The target is the chemotaxis phosphatase CheX from Desulfuromonadia.

Target sequence: MKEHDPFYLAMIKAASQTFENMAFMEVMEHFNPAYEIPADEVVWNSLQVNDPVQGEIRLAVAKTCLKTLTGTIFGIAEDEITSTQMNDILNELLNTIVGLFLTNLCADDQEYKMGLPALGEGELPEVDAQTVSWKLMSSEEDALHIFATGTSLVALNNH

Starting minibinder: SREEVERLVDEYRSILREKLEKNGETKNVEKMLRKLDAFASSGFGDLDEAAARLRWHIRIAKR

The predicted pose of the binder on its target:
Amino acid sequence: MKEHDPFYLAMIKAASQTFENMAFMEVMEHFNPAYEIPADEVVWNSLQVNDPVQGEIRLAVAKTCLKTLTGTIFGIAEDEITSTQMNDILNELLNTIVGLFLTNLCADDQEYKMGLPALGEGELPEVDAQTVSWKLMSSEEDALHIFATGTSLVALNNH
Amino acid sequence: SREEVERLVDEYRSILREKLEKNGETKNVEKMLRKLDAFASSGFGDLDEAAARLRWHIRIAKR
Repeated sequence: MKEHDPFYLAMIKAASQTFENMAFMEVMEHFNPAYEIPADEVVWNSLQVNDPVQGEIRLAVAKTCLKTLTGTIFGIAEDEITSTQMNDILNELLNTIVGLFLTNLCADDQEYKMGLPALGEGELPEVDAQTVSWKLMSSEEDALHIFATGTSLVALNNH
Repeated sequence: SREEVERLVDEYRSILREKLEKNGETKNVEKMLRKLDAFASSGFGDLDEAAARLRWHIRIAKR
């Protein structure tokens, strides 16, 4: 049921296009929907959406996945990768995903105001009635988990 | 323009090969070279989008 909703599909399209463009990787639903990224390996960032709706979108990946992705994009050895470069890639991924997601859902002339990004490790939010989650993976079988929370943001699902 | 996309492919490939020569065996650079060659063989799809992708990657690789 939710796999056919425009809201749900809009995020899959946004993530797929982003990873295809930035990493030449396909994105699909995870073959094991019960898979969880281990807490000691997970890194995430989030972006606030503040106008006309309010909510938060979060991207979570394994540290090893982000490190490999960063090294591939910058064209450098993994022992040369800095935390700044990793954070830049994680931020660019989420910024691009959120922009495409909102564009896919909303009228062409609708603009959204985005707040500052945040970064974190571990402790992913649990899914509740106010949170929509996407359990995805790349063509290299790395888990890509996305969460959207906030009553007015999630309410776009009903419009 | 296909000519511009092909030029950008050549430019990015040259940057990646230079990185490989300077840094020795680098599996990440070799991986991107394979992905780039596969992309170039695919016929590119939308040419404006292909050009934008390649320009972004070139910009990142030069940083």

Every structure and outcome here is a computed prediction, and none has been confirmed by experiment.

What happens when the binder's tyrosine 12 changes to proline, asparagine 28 to alanine and arginine 53 to tryptophan?

The mutant ranks far worse than the starting design, which remains the baseline. Originally, binder Asn28 hydrogen-bonds to the backbone of target Ile76, Arg53 does likewise with target Glu20, and Tyr12 grazes target Ile73. The mutant cannot be placed reliably on CheX. Lost hydrogen bonds or a proline disrupting the first helix could be responsible.

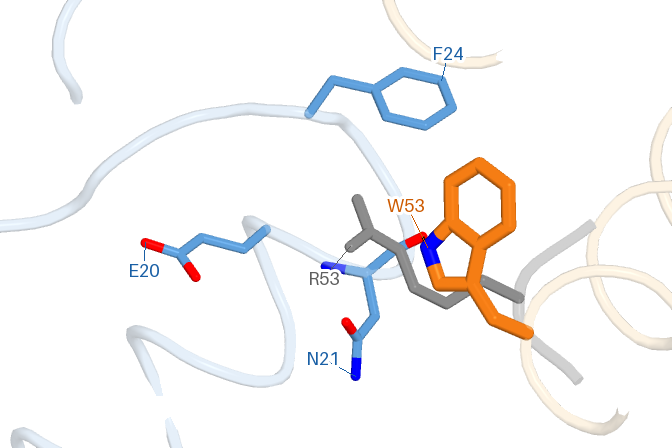
Arginine 53 to tryptophan, with the old side chain in gray, the new one in orange, and target Glu20, Asn21 and Phe24 in blue. In every panel, a dashed line is a polar contact in that particular model; the text follows the consensus of the predictions, so the two can differ.

How does threonine 26 to isoleucine fare?

Predicted affinity decreases sharply. Thr26 sits in a binder loop, just within reach of target Ala77. Isoleucine replaces its hydroxyl with hydrocarbon, and the binding arrangement becomes uncertain. So faint an original contact does not explain so large a loss.

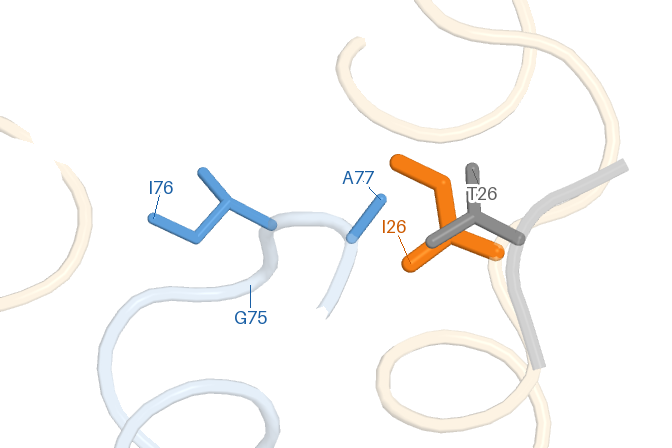
Threonine 26 to isoleucine, near target Gly75, Ile76 and Ala77.

What about asparagine 23 to aspartate, leucine 36 to phenylalanine and histidine 57 to leucine?

This mutant is predicted to bind worse, and its position on the target is unclear. Of the three binder residues, only His57 in the third helix is well engaged, hydrogen-bonding to the backbone of target Asn21 and Met22. A leucine side chain cannot make those bonds, though the other mutations may also contribute.

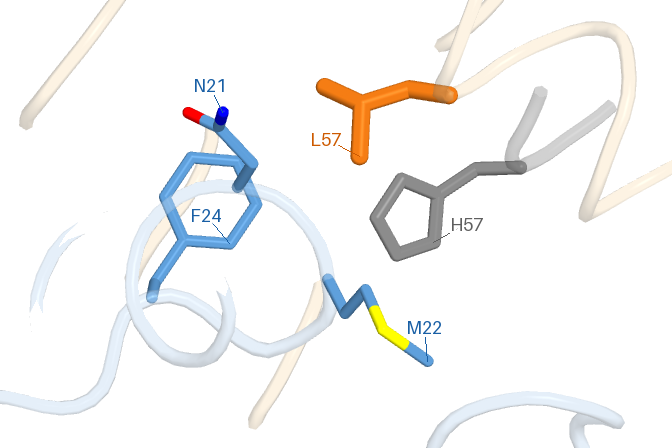
Histidine 57 to leucine, beside target Asn21, Met22 and Phe24.

What comes of pairing asparagine 28 to histidine with histidine 57 to lysine?

The predicted effect is strongly negative, with no dependable binding geometry. Both original binder residues hydrogen-bond to target backbone while fitting closely against the surface, Asn28 at target Gly71 and Thr72, His57 at target Met22 and Phe24. The replacements are also polar, but their donor groups probably fall in different places.

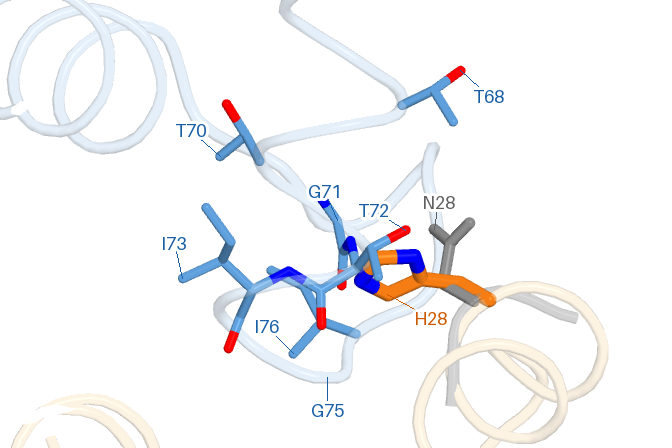
Asparagine 28 to histidine, overlaid on the baseline pose near target Gly71, Thr72 and Ile76.

How do threonine 26 to isoleucine, alanine 52 to glutamate and isoleucine 60 to methionine act together?

They are predicted to boost binding greatly, and all three enter the baseline. Binder Ile26 now rests against target Ala77, Met60 keeps its predecessor's hydrophobic contacts with target Ile73 and Phe74, and position 52 still has no lasting contact. Binder Lys35 also gains a hydrogen bond to the backbone of target Ala23. Flexible methionine may fit the hydrophobic patch better, but no single mutation can be credited. Ile26 alone ranked far worse, so its context evidently matters.

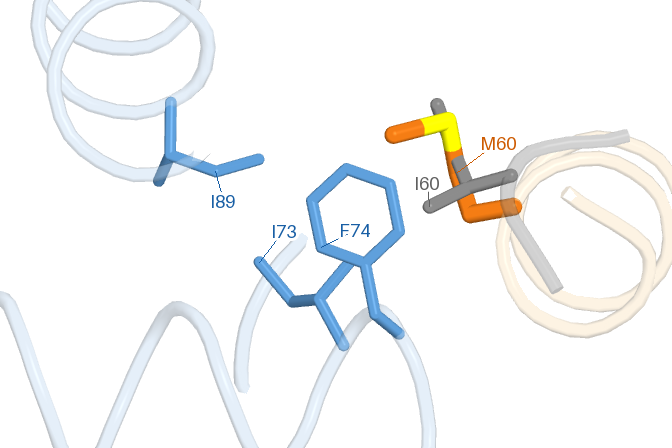
Isoleucine 60 to methionine, with target Ile73, Phe74 and Ile89.

What follows from arginine 53 to lysine, alanine 61 to arginine and arginine 63 to asparagine?

The mutant ranks far worse than the new baseline and has no reliable placement. In the baseline, binder Arg53 forms a salt bridge with target Glu20, while Ala61 and Arg63 lie by target Phe74. Lysine keeps the charge but lacks arginine's broad, flat tip, and a large charged residue at 61 may suit its hydrophobic surroundings poorly.

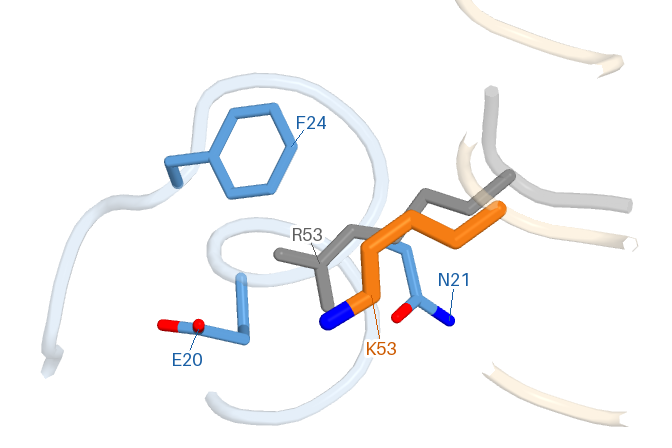
Arginine 53 to lysine, near target Glu20, Asn21 and Phe24.

What is the effect of arginine 17 to glutamate with glutamate 25 to proline?

Predicted affinity increases, and both mutations are carried forward. Neither binder position makes a consistent target contact before or after, so contacts do not explain the gain. Proline might stiffen the loop leading to binder Ile26, but that is conjecture.

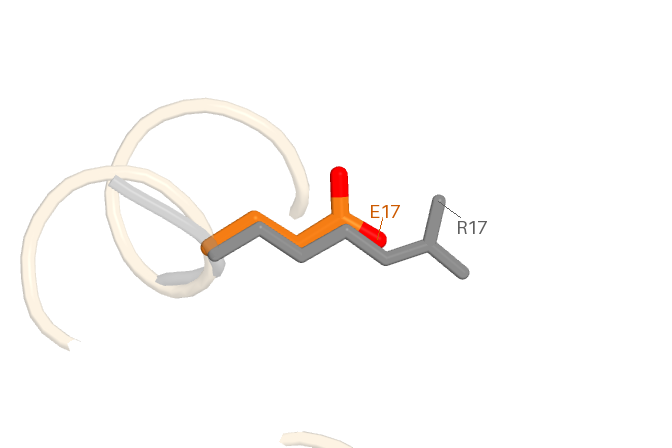
Arginine 17 to glutamate, with no target residue near enough to show.

How does the binder respond to lysine 31 to alanine, lysine 35 to proline and phenylalanine 39 to glutamate?

It is predicted to bind far worse. On the baseline's second helix, both lysines form salt bridges with target Glu140, and Lys35 and Phe39 lie against target Phe24. The mutant, whose docking is uncertain, removes both positive charges, puts proline inside a helix and trades an aromatic ring for an acid. Any of these could be costly.

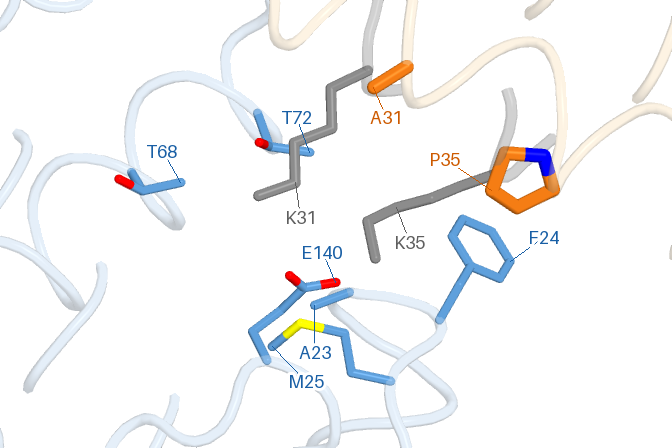
Lysine 35 to proline and lysine 31 to alanine, with target Ala23, Phe24, Thr72 and Glu140.

What do methionine 32 to threonine, glutamate 49 to threonine and histidine 57 to isoleucine do?

They are predicted to diminish binding greatly. Binder Thr32 still meets target Phe24 and Thr72, and position 49 stays peripheral. Binder Ile57 touches target Met22, Phe24 and Ile73 but loses histidine's bond to the Asn21 backbone. Binder Lys35 also loses its backbone bonds to target Ala23 and Phe24. New contacts from binder Tyr12 and Leu36 apparently fail to compensate.

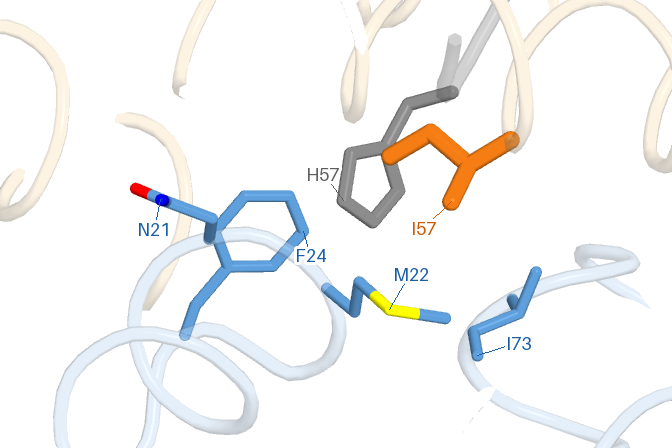
Histidine 57 to isoleucine, among target Asn21, Met22, Phe24 and Ile73.

What about arginine 53 to proline together with alanine 61 to tryptophan?

Predicted affinity decreases steeply, and no clear bound arrangement emerges. Proline cannot reproduce binder Arg53's salt bridge and backbone hydrogen bond with target Glu20, and it may distort the third helix. Tryptophan could also be too bulky where alanine skims target Ile73 and Phe74.

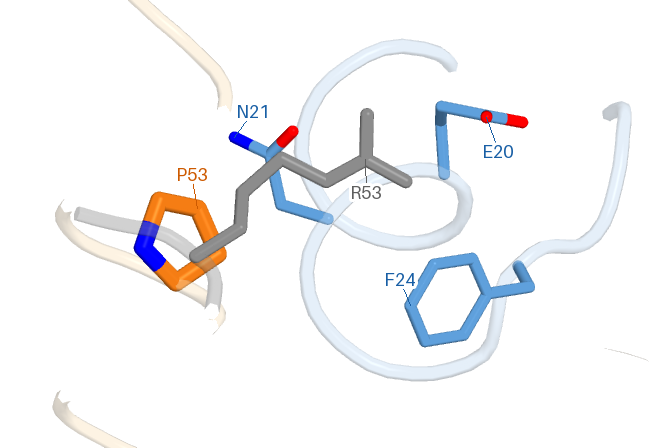
Arginine 53 to proline, superimposed on the baseline pose beside target Glu20, Asn21 and Phe24.

Where do asparagine 28 to leucine, lysine 31 to glutamine and lysine 35 to tyrosine leave the design?

It ranks far worse. The mutations remove the binder amide that bonds to the backbone of target Ile76, along with both charges that pair with target Glu140. These losses are plausible causes, but the mutant's own contacts cannot be trusted.

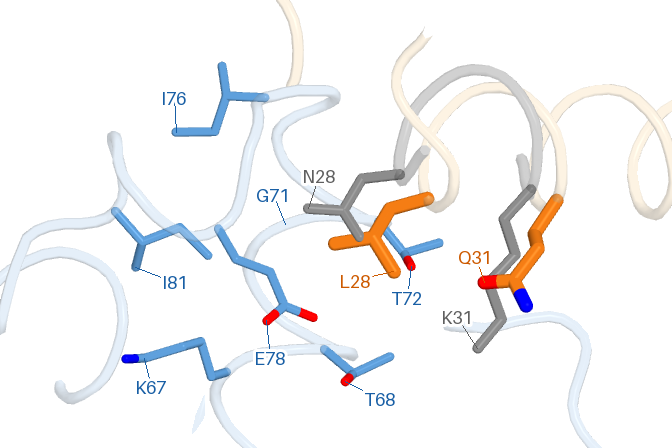
Asparagine 28 to leucine and lysine 31 to glutamine, near target Thr68, Gly71, Thr72 and Ile76.

What does asparagine 28 to aspartate do by itself?

The predicted effect is large and negative. Binder Asp28 touches target Thr68, Thr72 and Glu78, but the hydrogen bond to the Ile76 backbone is gone. Aspartate has nearly the shape of asparagine, yet it lacks the amide's donor and brings a negative charge close to target Glu78. The missing bond and the repulsion probably both matter.

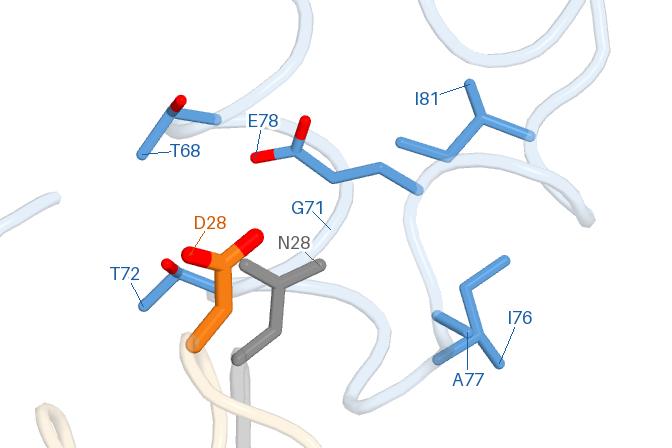
Asparagine 28 to aspartate, with target Thr68, Thr72, Ile76 and Glu78.

And alanine 61 to valine?

This mutant is predicted to bind better and becomes the baseline. Near the end of the binder's third helix, alanine lightly brushes target Ile73 and Phe74, and valine extends that light contact to target Gly75. A little more hydrocarbon may fill space at the edge of this hydrophobic patch, without the bulk of the arginine and tryptophan tried in earlier combinations.

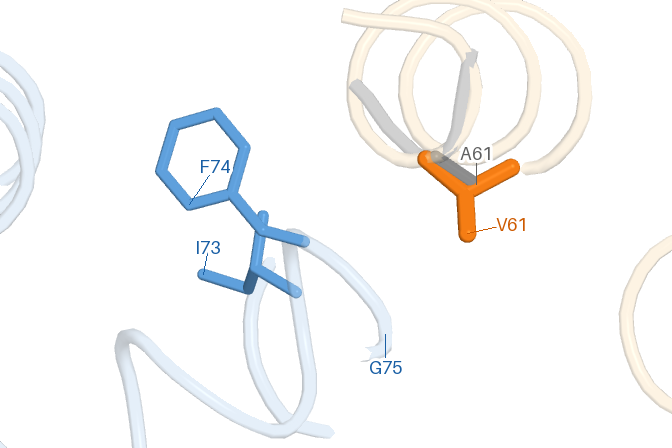
Alanine 61 to valine, beside target Ile73, Phe74 and Gly75.

How does asparagine 28 to isoleucine compare with that baseline?

It ranks far worse. Binder Ile28 lies against target Thr68, Gly71 and Thr72 but loses the bond to Ile76, and binder Lys19 loses its bond to the backbone of target Gly75. Isoleucine introduces no charge, so the loss it shares with aspartate points to asparagine's backbone hydrogen bond as the important feature.

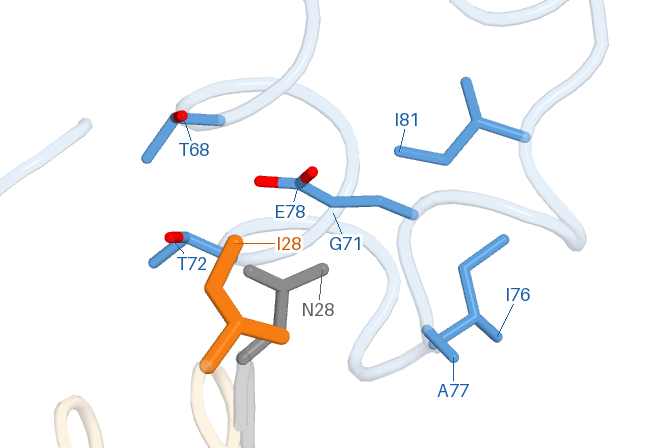
Asparagine 28 to isoleucine, near target Thr68, Gly71, Thr72 and Ile76.

What happens with histidine 57 to lysine alone?

The mutation is predicted to diminish binding severely, leaving the binder with no settled position. Binder His57 fits against target Met22 and Phe24 while hydrogen-bonding to the Asn21 backbone. A compact polar ring can do both jobs, whereas a long, charged lysine is probably ill suited to these nonpolar neighbors.

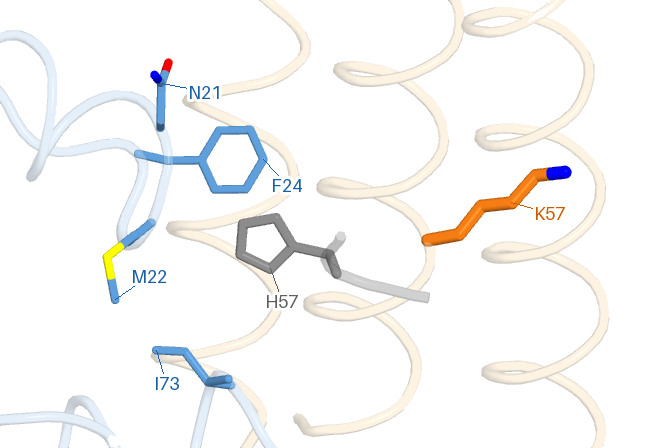
Histidine 57 to lysine, placed on the baseline pose among target Asn21, Met22, Phe24 and Ile73.

What results from isoleucine 26 to phenylalanine, histidine 57 to phenylalanine and arginine 63 to lysine?

Predicted affinity decreases greatly, and the new contacts are too uncertain to read. Phenylalanine keeps a ring at binder position 57 but has no nitrogen to bond with target Asn21. The other mutations may disturb the contacts of Ile26 with target Ala77 and Arg63 with target Phe74.

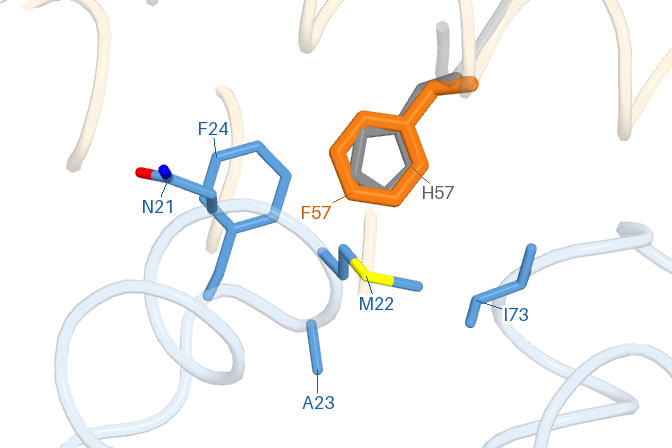
Histidine 57 to phenylalanine, near target Asn21, Met22 and Phe24.

What if histidine 57 to phenylalanine comes instead with lysine 19 to glutamine and lysine 35 to valine?

Again the mutant ranks far worse and cannot be docked with confidence. All three original binder residues hydrogen-bond to target backbone: Lys19 at Gly75, Lys35 at Ala23 and Phe24, and His57 at Asn21. The phenylalanine and valine side chains cannot make such bonds, and valine also gives up the salt bridge to target Glu140, so several losses may add up.

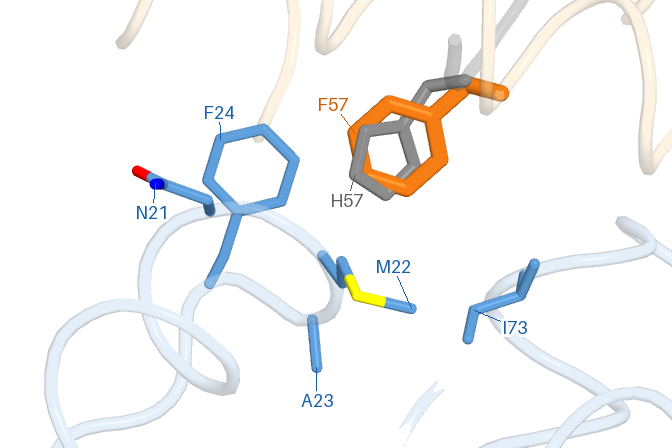
Histidine 57 to phenylalanine, with target Asn21, Met22, Ala23, Phe24 and Ile73.

How do lysine 31 to arginine and arginine 53 to glutamine fare?

Predicted binding is essentially unchanged, and the baseline is kept. Binder Arg31 trades the salt bridge with target Glu140 for a hydrogen bond to target Thr72. Binder Gln53 loses the salt bridge with target Glu20, but bonds to the backbone of Glu20 and Asn21 and still touches Phe24. Elsewhere, binder His57 gains a backbone bond and Lys35 loses one. These two salt bridges thus seem replaceable when other polar contacts take over.

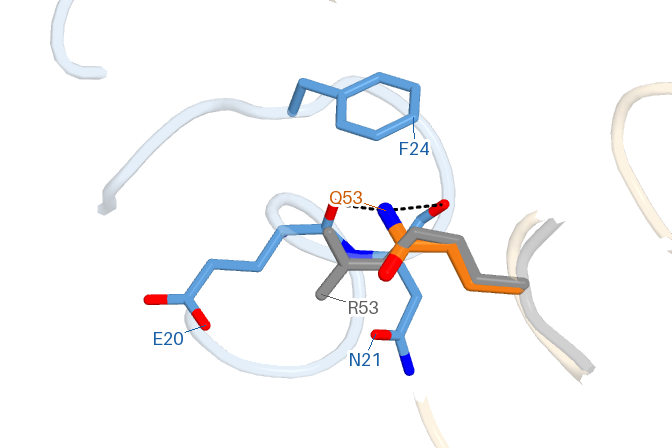
Arginine 53 to glutamine, beside target Glu20, Asn21 and Phe24.

What is the outcome of isoleucine 26 to tyrosine, lysine 31 to histidine and phenylalanine 39 to tyrosine?

The predicted effect is strongly negative. Binder Tyr26 meets target Ile76 and Ala77 and hydrogen-bonds to Glu80, while Tyr39 stays against target Phe24. Binder His31 reaches target Glu140 through a hydrogen bond in place of a salt bridge and no longer leans on Thr72. Binder Lys35 loses its bond to the target's Phe24 backbone. The previous mutant tolerates similar losses, so the contacts do not readily explain this drop.

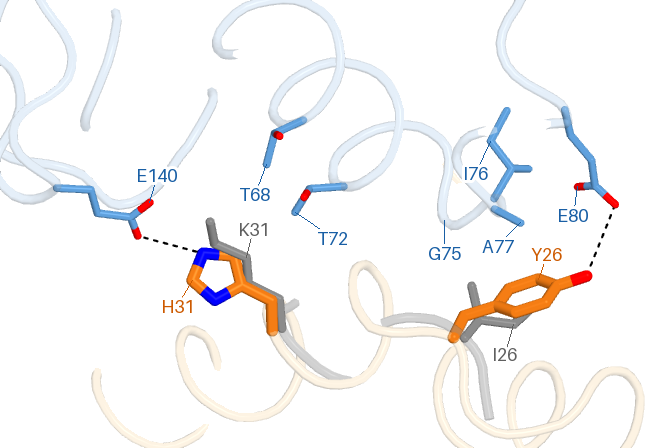
Isoleucine 26 to tyrosine and lysine 31 to histidine, with target Thr72, Ile76, Ala77, Glu80 and Glu140.

Which design ranks best overall?

It is the one carrying threonine 26 to isoleucine, alanine 52 to glutamate, isoleucine 60 to methionine, arginine 17 to glutamate, glutamate 25 to proline and alanine 61 to valine. It ranks far better than the start, and its interface is predicted with confidence.

Final sequence: SREEVERLVDEYRSILEEKLEKNGPIKNVEKMLRKLDAFASSGFGDLDEAAERLRWHIRMVKR

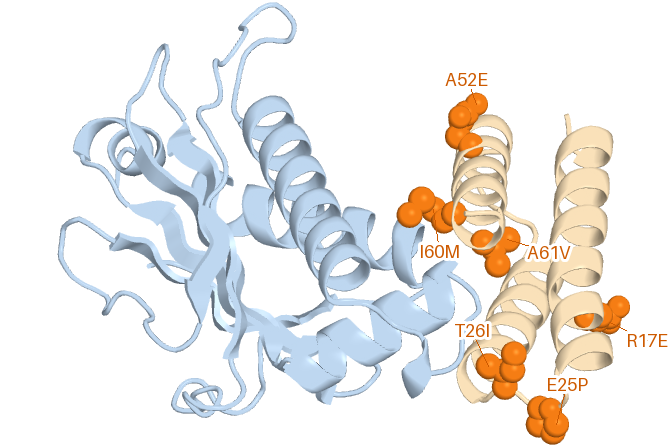
The final complex, with the target in pale blue, the binder in pale orange and the side chains that differ from the start as orange spheres.

What, then, does CheX want from a binder?

The predictions favor hydrogen bonds to the target's backbone, surrounded by hydrophobic contact. The clearest cases are the binder's neutral amide at Asn28, facing target Ile76, and its polar ring at His57, facing target Asn21. Every mutant altering either ranks worse. Binder Lys19 and Lys35 add further backbone bonds, and Lys35 also pairs with target Glu140, though neither is tested alone. Binder positions 31 and 53 appear to accept some exchange among long polar side chains.

For hydrophobic contact, the favored design sets Met32 and Phe39 against target Phe24, Trp56 against target Met22 and Ile73, and Met60 against target Ile73 and Phe74, with a modest valine at 61. Binder Ile26, Glu52, Met60, Glu17 and Pro25 are supported only in combination.

The predictions argue against trading backbone hydrogen bonds for hydrophobic bulk, placing an acid near target Glu78 or putting lysine at binder position 57. Less directly, they also disfavor prolines within the helices and very large residues at binder position 61.